Designing a minibinder against a Bacteroidaceae helix-turn-helix protein

Let us begin with the surface the binder covered: a mostly helical face, rich in tyrosine and phenylalanine, on a helix-turn-helix domain-containing protein from Bacteroidaceae.

Here is the target: YSYLFYSYQNYLLFYEQVENAFEQDIQSEEELLTNSETELEIVSEKEVPRSYTEFIERVDNWIKTDGYVQQGLTIKELSEILYTNRTYLSAYIKTTYKMTFREWITSLRLEYAKNILKEHPEINIQKLAESSGFLSQSNFIKLFSEKEGCTPAKWKKSNQV

And here is the starting minibinder, 63 residues in three helices: SEEEKERERAALAVYLLMQMLEKGYSPSNARRALEEVQAIQNEGIDDPDEILRRSLEVIDRYQ

A model of the two together, with the target as the first chain:
Amino acid sequence: YSYLFYSYQNYLLFYEQVENAFEQDIQSEEELLTNSETELEIVSEKEVPRSYTEFIERVDNWIKTDGYVQQGLTIKELSEILYTNRTYLSAYIKTTYKMTFREWITSLRLEYAKNILKEHPEINIQKLAESSGFLSQSNFIKLFSEKEGCTPAKWKKSNQV
Amino acid sequence: SEEEKERERAALAVYLLMQMLEKGYSPSNARRALEEVQAIQNEGIDDPDEILRRSLEVIDRYQ
Repeated sequence: YSYLFYSYQNYLLFYEQVENAFEQDIQSEEELLTNSETELEIVSEKEVPRSYTEFIERVDNWIKTDGYVQQGLTIKELSEILYTNRTYLSAYIKTTYKMTFREWITSLRLEYAKNILKEHPEINIQKLAESSGFLSQSNFIKLFSEKEGCTPAKWKKSNQV
Repeated sequence: SEEEKERERAALAVYLLMQMLEKGYSPSNARRALEEVQAIQNEGIDDPDEILRRSLEVIDRYQ
């Protein structure tokens, strides 16, 4: 449970973590986007979502339909899909999963990639990376290896009969 | 499931925290409000709209 979340000292840490997570997620997006797109994102941060239960249902539906495999997905795009703002979304991800937006998307995509390897062991690595939402094969192999401790090819061998 | 309930609790806590930040609550009052909200969540209420309604009444008292 979230006991740390409700104590006075942990509330201050949680507040600081939410602010830091939001700034990290915005900084990462600014490095990928033009200045005009960045300015548009700033305007969208002023709204607070009306219903947290509708947000949870939208998150569940989006995951169930493999929304995270969309290449180039930004936190701005996802916040629009979920009818929320980037600040709320960043805070939710950090509180629930202890991750940044990019880490969370990567974790979902890597689980998806493992499922594809089980169902289609003959898939080549470039197609696996693309189908899982990664923009490059080399970045996919790096992230997979960091998470799983071995390459996709070795992982596949370990899970073959 | 307990995982679904935990996600709902996190979503509510974040929602209420952002409301209190927008309205300028002190950290001490925000903590006490969230503690009282946790007690509401422990009452076994199944209706999330009732939980939200009561939780908003709580945070209003700590402003």

Every binding verdict here came from a computed assessment of a predicted structure, and neither was measured.

Candidate 1. We start with E2N+V14I, both in the binder's first helix. The starting design had no dependable placement on the target, so neither old residue had known partners. The predicted effect on affinity was detrimental. The candidate could not be placed reliably either, leaving no contacts to explain the result, and the starting design stayed.

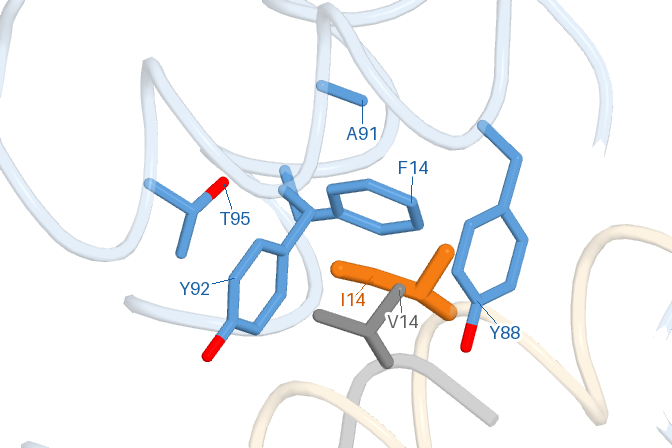
Binder mutation V14I is shown with the old side chain in gray, the new one in orange, and target residues F14, Y88, A91, Y92 and T95 in blue. Here and below, any dashes link polar atoms that lie close in one sampled model; some don't hold up in repeat predictions, and the text doesn't count them.

Candidate 2. A10L+Q19E+E35D enlarged an alanine and added an acid in the first helix, and shortened an acid in the second, again with no known contacts. Given these mutations, the binder was expected to bind worse. Its position remained uncertain, no single mutation could be blamed, and all were dropped.

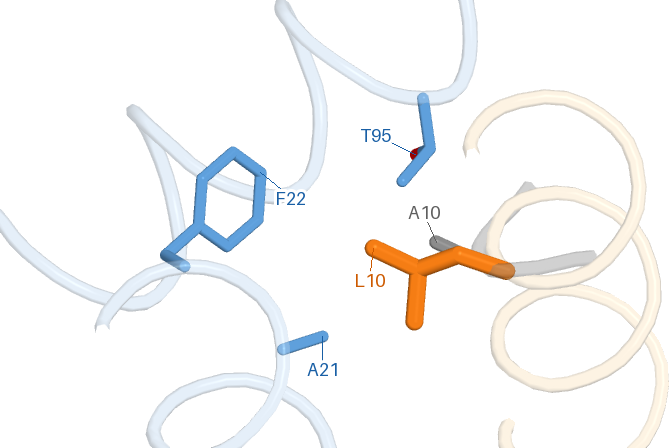
A10L is shown with target A21, F22 and T95, the old binder superimposed on the new pose.

Candidate 3. L52N exchanged a third-helix leucine, its partners likewise unknown, for a small polar side chain. This yielded a looser binder in the prediction, still without a settled position. Asparagine suits helices less well than leucine, so the binder's own fold may have suffered.

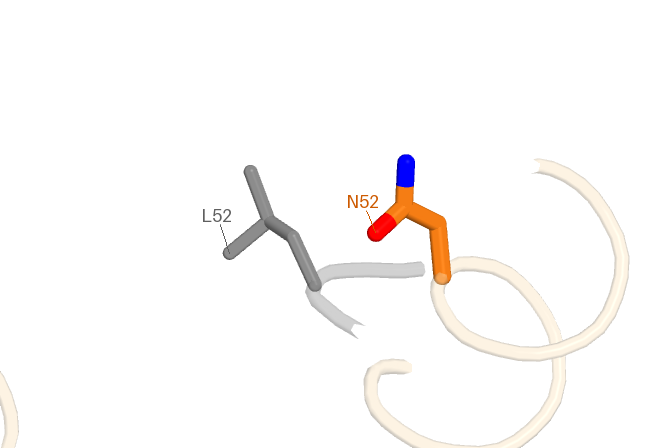
L52N is shown with the old binder superimposed on the new pose and no target residue near enough to draw.

Candidate 4. E8S replaced a first-helix glutamate, which had no assignable contacts, with serine. The computed call was that binding went up, and this became the best design so far. The binder now had a definite position, with its S8 against target Y52. Probably a small, neutral side chain let the helix approach that ring where a long, charged one had not.

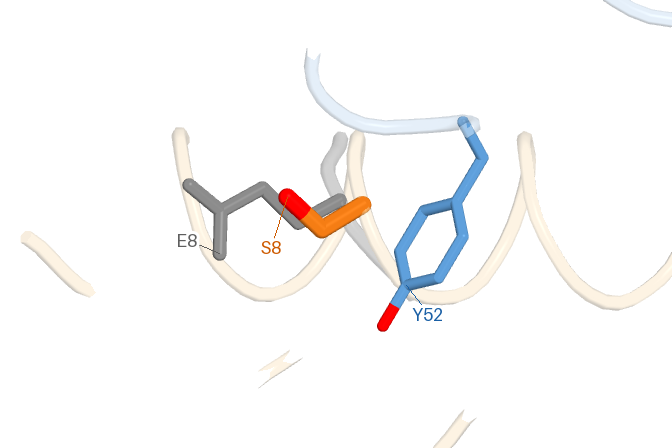
E8S is shown beside target Y52.

Candidate 5. A11M+L12F enlarged two neighbors in the first helix. Binder A11 had nestled among target Y52, I56 and Y92, with a backbone hydrogen bond to Y88, while binder L12 leaned on target Y52. The modelled effect on affinity was severely detrimental, and the docking became unreliable. Crowding at a close-fitting spot seemed likely, though either mutation could have caused it.

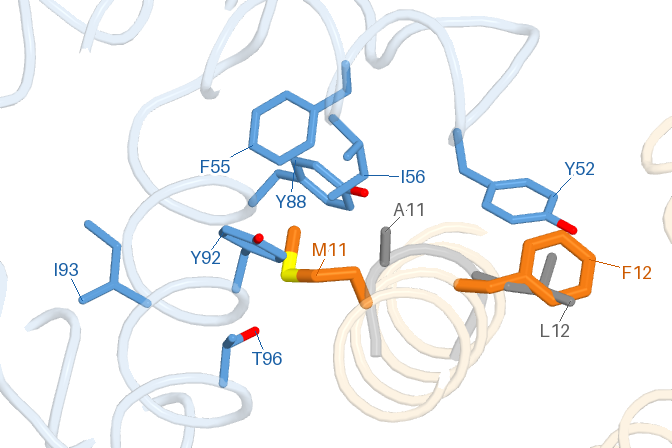
A11M+L12F is overlaid on the earlier design's pose, among target residues including Y52, I56, Y88 and Y92.

Candidate 6. A10L+A13G+A30L changed three binder alanines. In the first helix, A10 had rested on target T95 and A13 had grazed target F5; in the second, A30 had met target Y11. With these mutations the binder was predicted to bind far worse, and no trustworthy interface remained. Glycine may have loosened the helix, or a leucine may have lacked room.

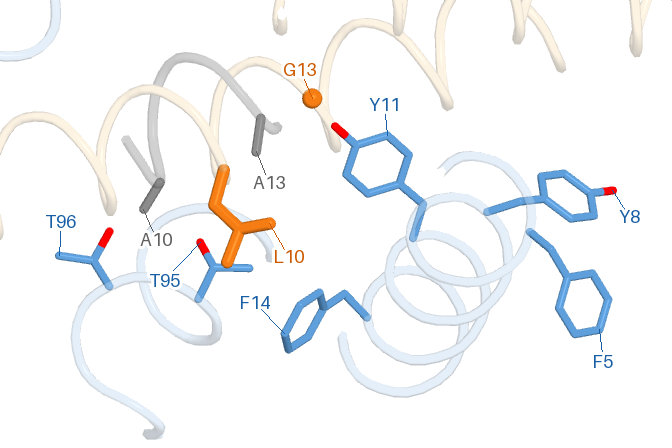
A10L+A13G is shown with target F5, Y8, Y11, F14, T95 and T96.

Candidate 7. M18F altered a first-helix methionine that lay against target T87 and Y88. Applied to this binder, it yielded weaker predicted binding and no clear placement. Both side chains are hydrophobic, so shape was the likely issue: methionine can bend along a surface that a rigid ring may not fit.

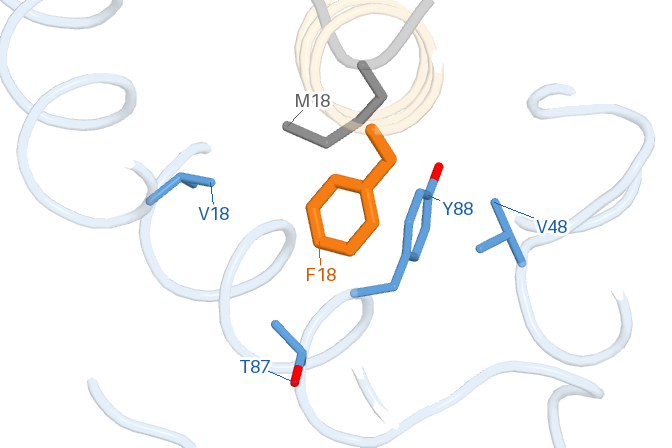
M18F is shown with target V18, V48, T87 and Y88.

Candidate 8. A30L, by itself, enlarged the second-helix alanine that touched target Y11. Here the prediction was that binding went down. The binder lost its defined position, suggesting too little room for leucine beside that tyrosine. The loss was smaller than in candidate 6, so the other mutations there had probably added harm.

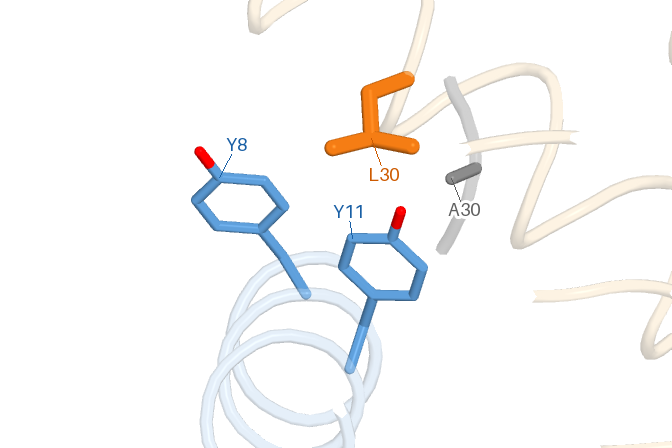
A30L is shown beside target Y8 and Y11.

Candidate 9. I51W put the largest side chain at a third-helix position that had only brushed target Y52. The expected effect on affinity was strongly detrimental, and no credible complex emerged. Such a faint contact hardly explained this; tryptophan may have disturbed the binder's helical packing or obstructed its approach.

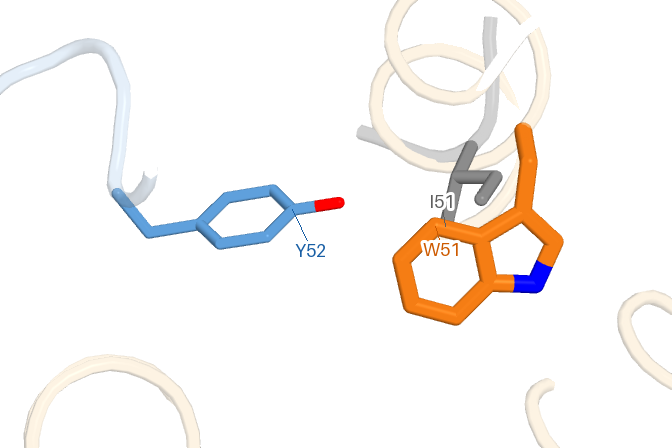
I51W is overlaid on the earlier design's pose beside target Y52.

Candidate 10. A10I placed a branched hydrophobic side chain where the first-helix alanine had rested on target T95. Given this mutation, the binder was expected to bind better, and A10I joined E8S in the best design so far. Binder I10 reached target Y92 and T96 as well as T95, and binder Y15 gained contact with target Y52. Isoleucine apparently covered surface that alanine could not reach. Leucine here had appeared only alongside other mutations, so those losses did not establish a preference between the two.

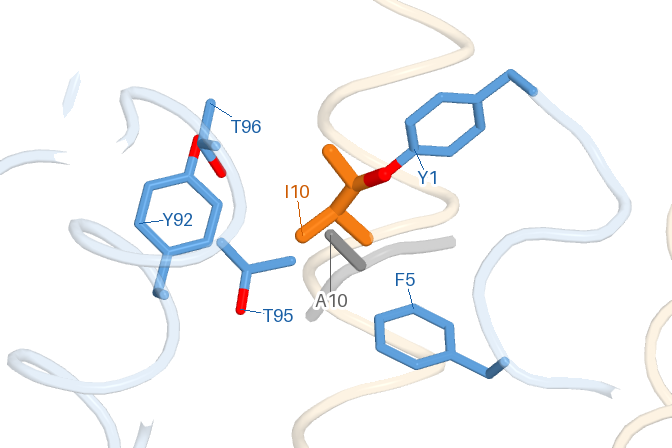
A10I is shown with target Y1, F5, Y92, T95 and T96.

Candidate 11. L34M changed a second-helix leucine that sat against target F5. It yielded a binder predicted to be about equivalent to the best design so far, and was not adopted. Binder M34 met target Y8 instead, while binder Y15 let go of target Y52. Exchanging one aromatic partner for another seemed to bring no net gain.

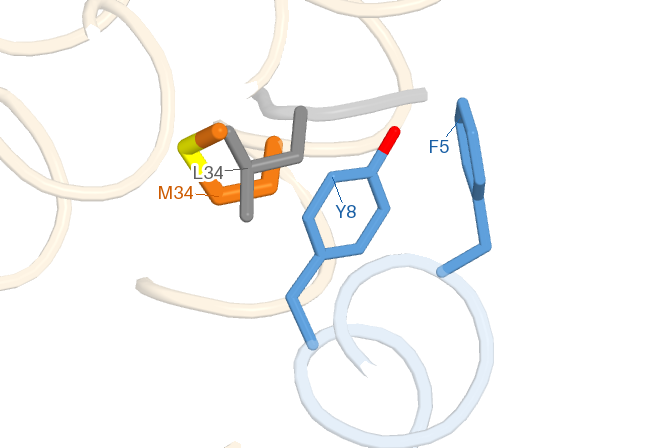
L34M is shown with target F5 and Y8.

Candidate 12. A11I+E35L changed the first-helix alanine enclosed by target Y52, I56 and Y92, and a second-helix glutamate that skimmed target Y6. The computed call was that binding fell sharply, with no reliable arrangement left. Neither mutation was isolated, but as in candidate 5, the result fitted a shortage of space at binder position 11.

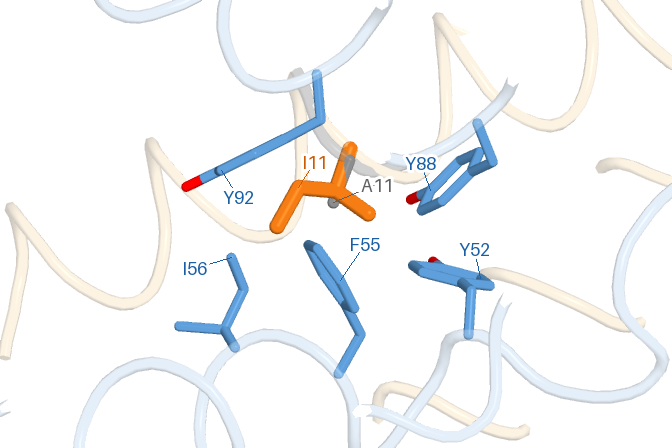
A11I is overlaid on the earlier design's pose with target Y52, F55, I56, Y88 and Y92.

Candidate 13. Q19M+L34A+D49E made one change in each helix. Binder Q19 had contacted target V48, binder L34 had met target F5, and binder D49 had lightly touched target T53. The predicted effect on affinity was heavily detrimental, and the binder's location became uncertain. Removing leucine's hydrophobic bulk was a plausible cause, although the other mutations could have contributed.

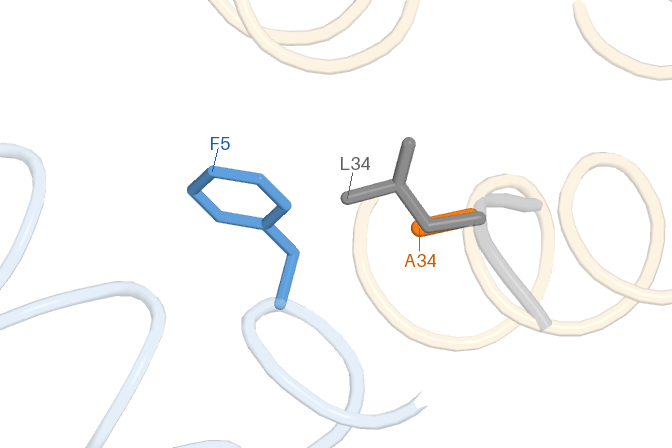
L34A is overlaid on the earlier design's pose beside target F5.

Candidate 14. I10Q+A11R+L12I rewrote a stretch of the first helix. Binder I10 had covered target Y92, T95 and T96, while binder A11 occupied its niche by target Y52, I56 and Y92, and binder L12 also met Y52. So altered, the binder was expected to bind much worse, and it found no convincing position. Polar glutamine and long, charged arginine probably suited this snug, largely aromatic patch poorly, but the three effects could not be separated.

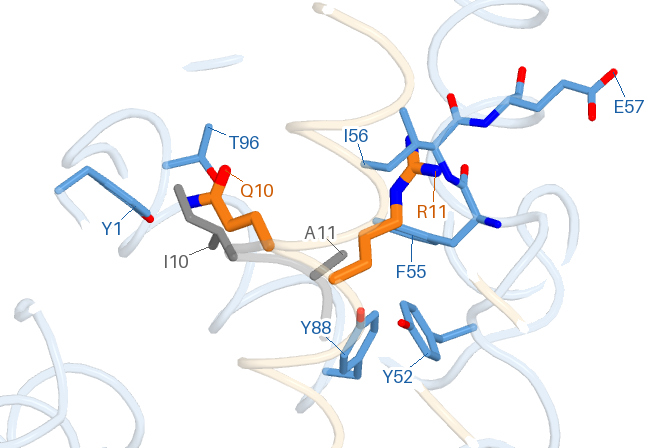
I10Q+A11R is overlaid on the earlier design's pose, with target residues including Y52, I56, Y88 and T96.

Candidate 15. E6A+L17K+R31K changed binder residues that had touched target Y1, F14 and Y8, respectively, two from the first helix and one from the second. Together they yielded a far looser binder in the prediction, with no dependable contacts. Setting a charged lysine against phenylalanine may have been costly, as may losing arginine's flat end group beside tyrosine.

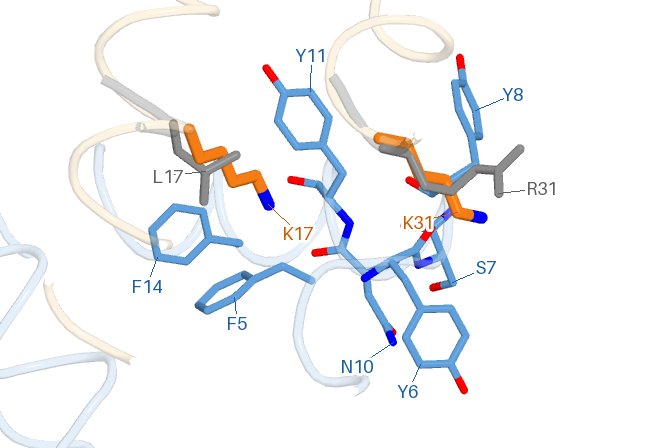
L17K+R31K is overlaid on the earlier design's pose, with target residues including F5, Y8, Y11 and F14.

Candidate 16. L21K+L34M replaced two leucines, one in the first helix against target Y15 and one in the second against target F5. The call was that predicted binding rose, and both mutations were carried forward. Binder K21 kept the contact with target Y15 and added a salt bridge to E19, while binder M34 met target Y8. The binder also shifted: its A13 reached target Y8, and its L17 and P48 made backbone hydrogen bonds to target Y15 and Y52. Meanwhile binder Y15, Q19 and R31 parted from target Y52, V48 and Y8, respectively. Since L34M alone had been neutral, lysine probably drove the gain, its hydrocarbon stem lying on the ring and its charged tip pairing with the acid.

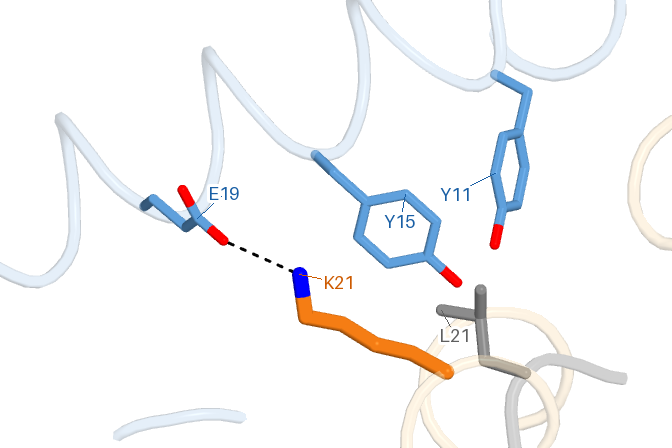
L21K is shown with target Y11, Y15 and E19.

Candidate 17. V14I+S28E+E35Q spanned two helices. In the first, binder V14 had contacted target F14, Y88, A91 and T95; in the second, binder S28 had no consistent partner and E35 just reached target Q9. The modelled effect on affinity was beneficial, and all three entered the best design so far. Binder I14 exchanged target F14 for Y92, binder E28 settled against target Y8, and binder Q35 met target F5 and Y6. Elsewhere, binder R7 gained a hydrogen bond to target Y92, binder A13 moved from target Y8 to Y1, and binder P27 from target Y11 to Y8. Fuller coverage of the aromatic rings probably helped, though no one mutation could take the credit. V14I had also been part of the loss in candidate 1, with a different companion and no established interface.

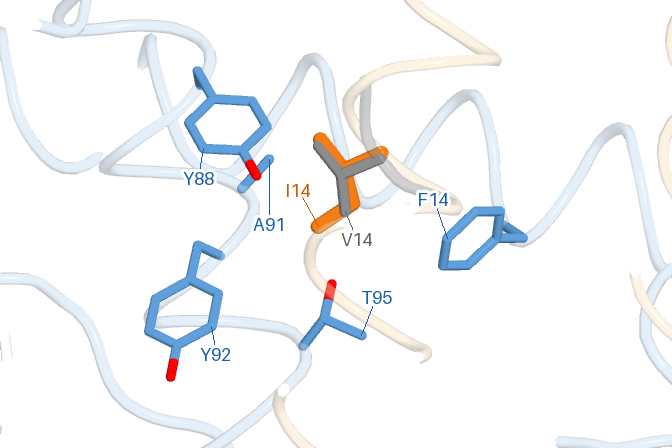
V14I is shown with target F14, Y88, A91, Y92 and T95.

Candidate 18. R31E reversed the charge of a second-helix arginine that by now lay against target F5, Y8 and Y11 and hydrogen-bonded to the backbone of F5 and Y6. Given this mutation, the binder was predicted to bind worse, and arginine stayed. Binder E31 touched only target Q9, and the binder moved, pulling its A13 from target Y1 and its P27 and E28 from target Y8. Glutamate is shorter and cannot donate hydrogen bonds to backbone carbonyls, so the helix probably lost an anchor.

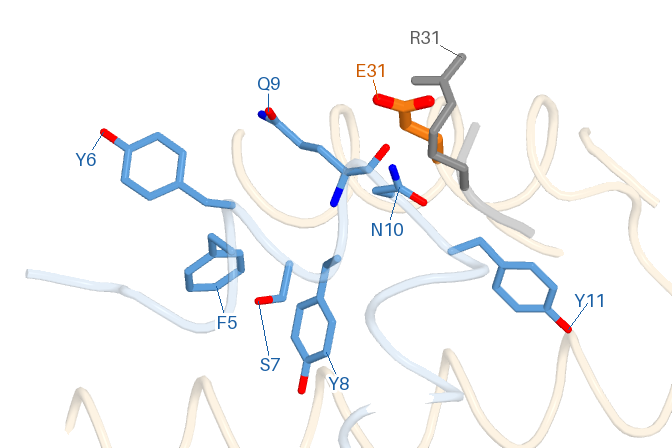
R31E is shown with the target stretch from F5 through Y11.

The best design overall was candidate 17, carrying E8S+A10I+V14I+L21K+S28E+L34M+E35Q. It had a confidently modelled interface and was predicted to bind far better than the start.

Here is its sequence: SEEEKERSRIALAIYLLMQMKEKGYSPENARRAMQEVQAIQNEGIDDPDEILRRSLEVIDRYQ

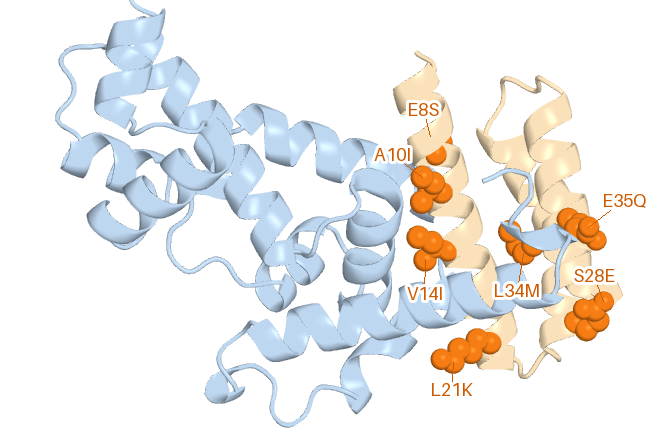
The whole final complex is shown with the target in pale blue, the binder in pale orange, and side chains that differ from the start as orange spheres.

So what did this target want? Along the binder's first helix, the predictions favored small side chains, S8 and A11, close to target Y52, and branched hydrophobic ones, I10 and I14, around target T95. They favored flexible M18 against target T87 and Y88, and K21 reaching past target Y15 to E19. Binder L17 supplied hydrophobic contact with target Y11 and F14, and binder R7 a salt bridge to target D60.

On the second helix, the predictions favored R31, which held the target's backbone at F5 and Y6, and accepted either leucine or methionine at position 34. Binder E28 and Q35 lay against the nearby rings, while Q38 and Q41 hydrogen-bonded to the start of the target chain.

The predictions argued against leucine at binder position 30, aromatic bulk at 18 or 51, glutamate at 8 or 31, and asparagine at 52. Less certainly, because these came only in combinations, they also disfavored enlarging A11, trimming position 34 to alanine, and putting polar side chains at 10 or 17.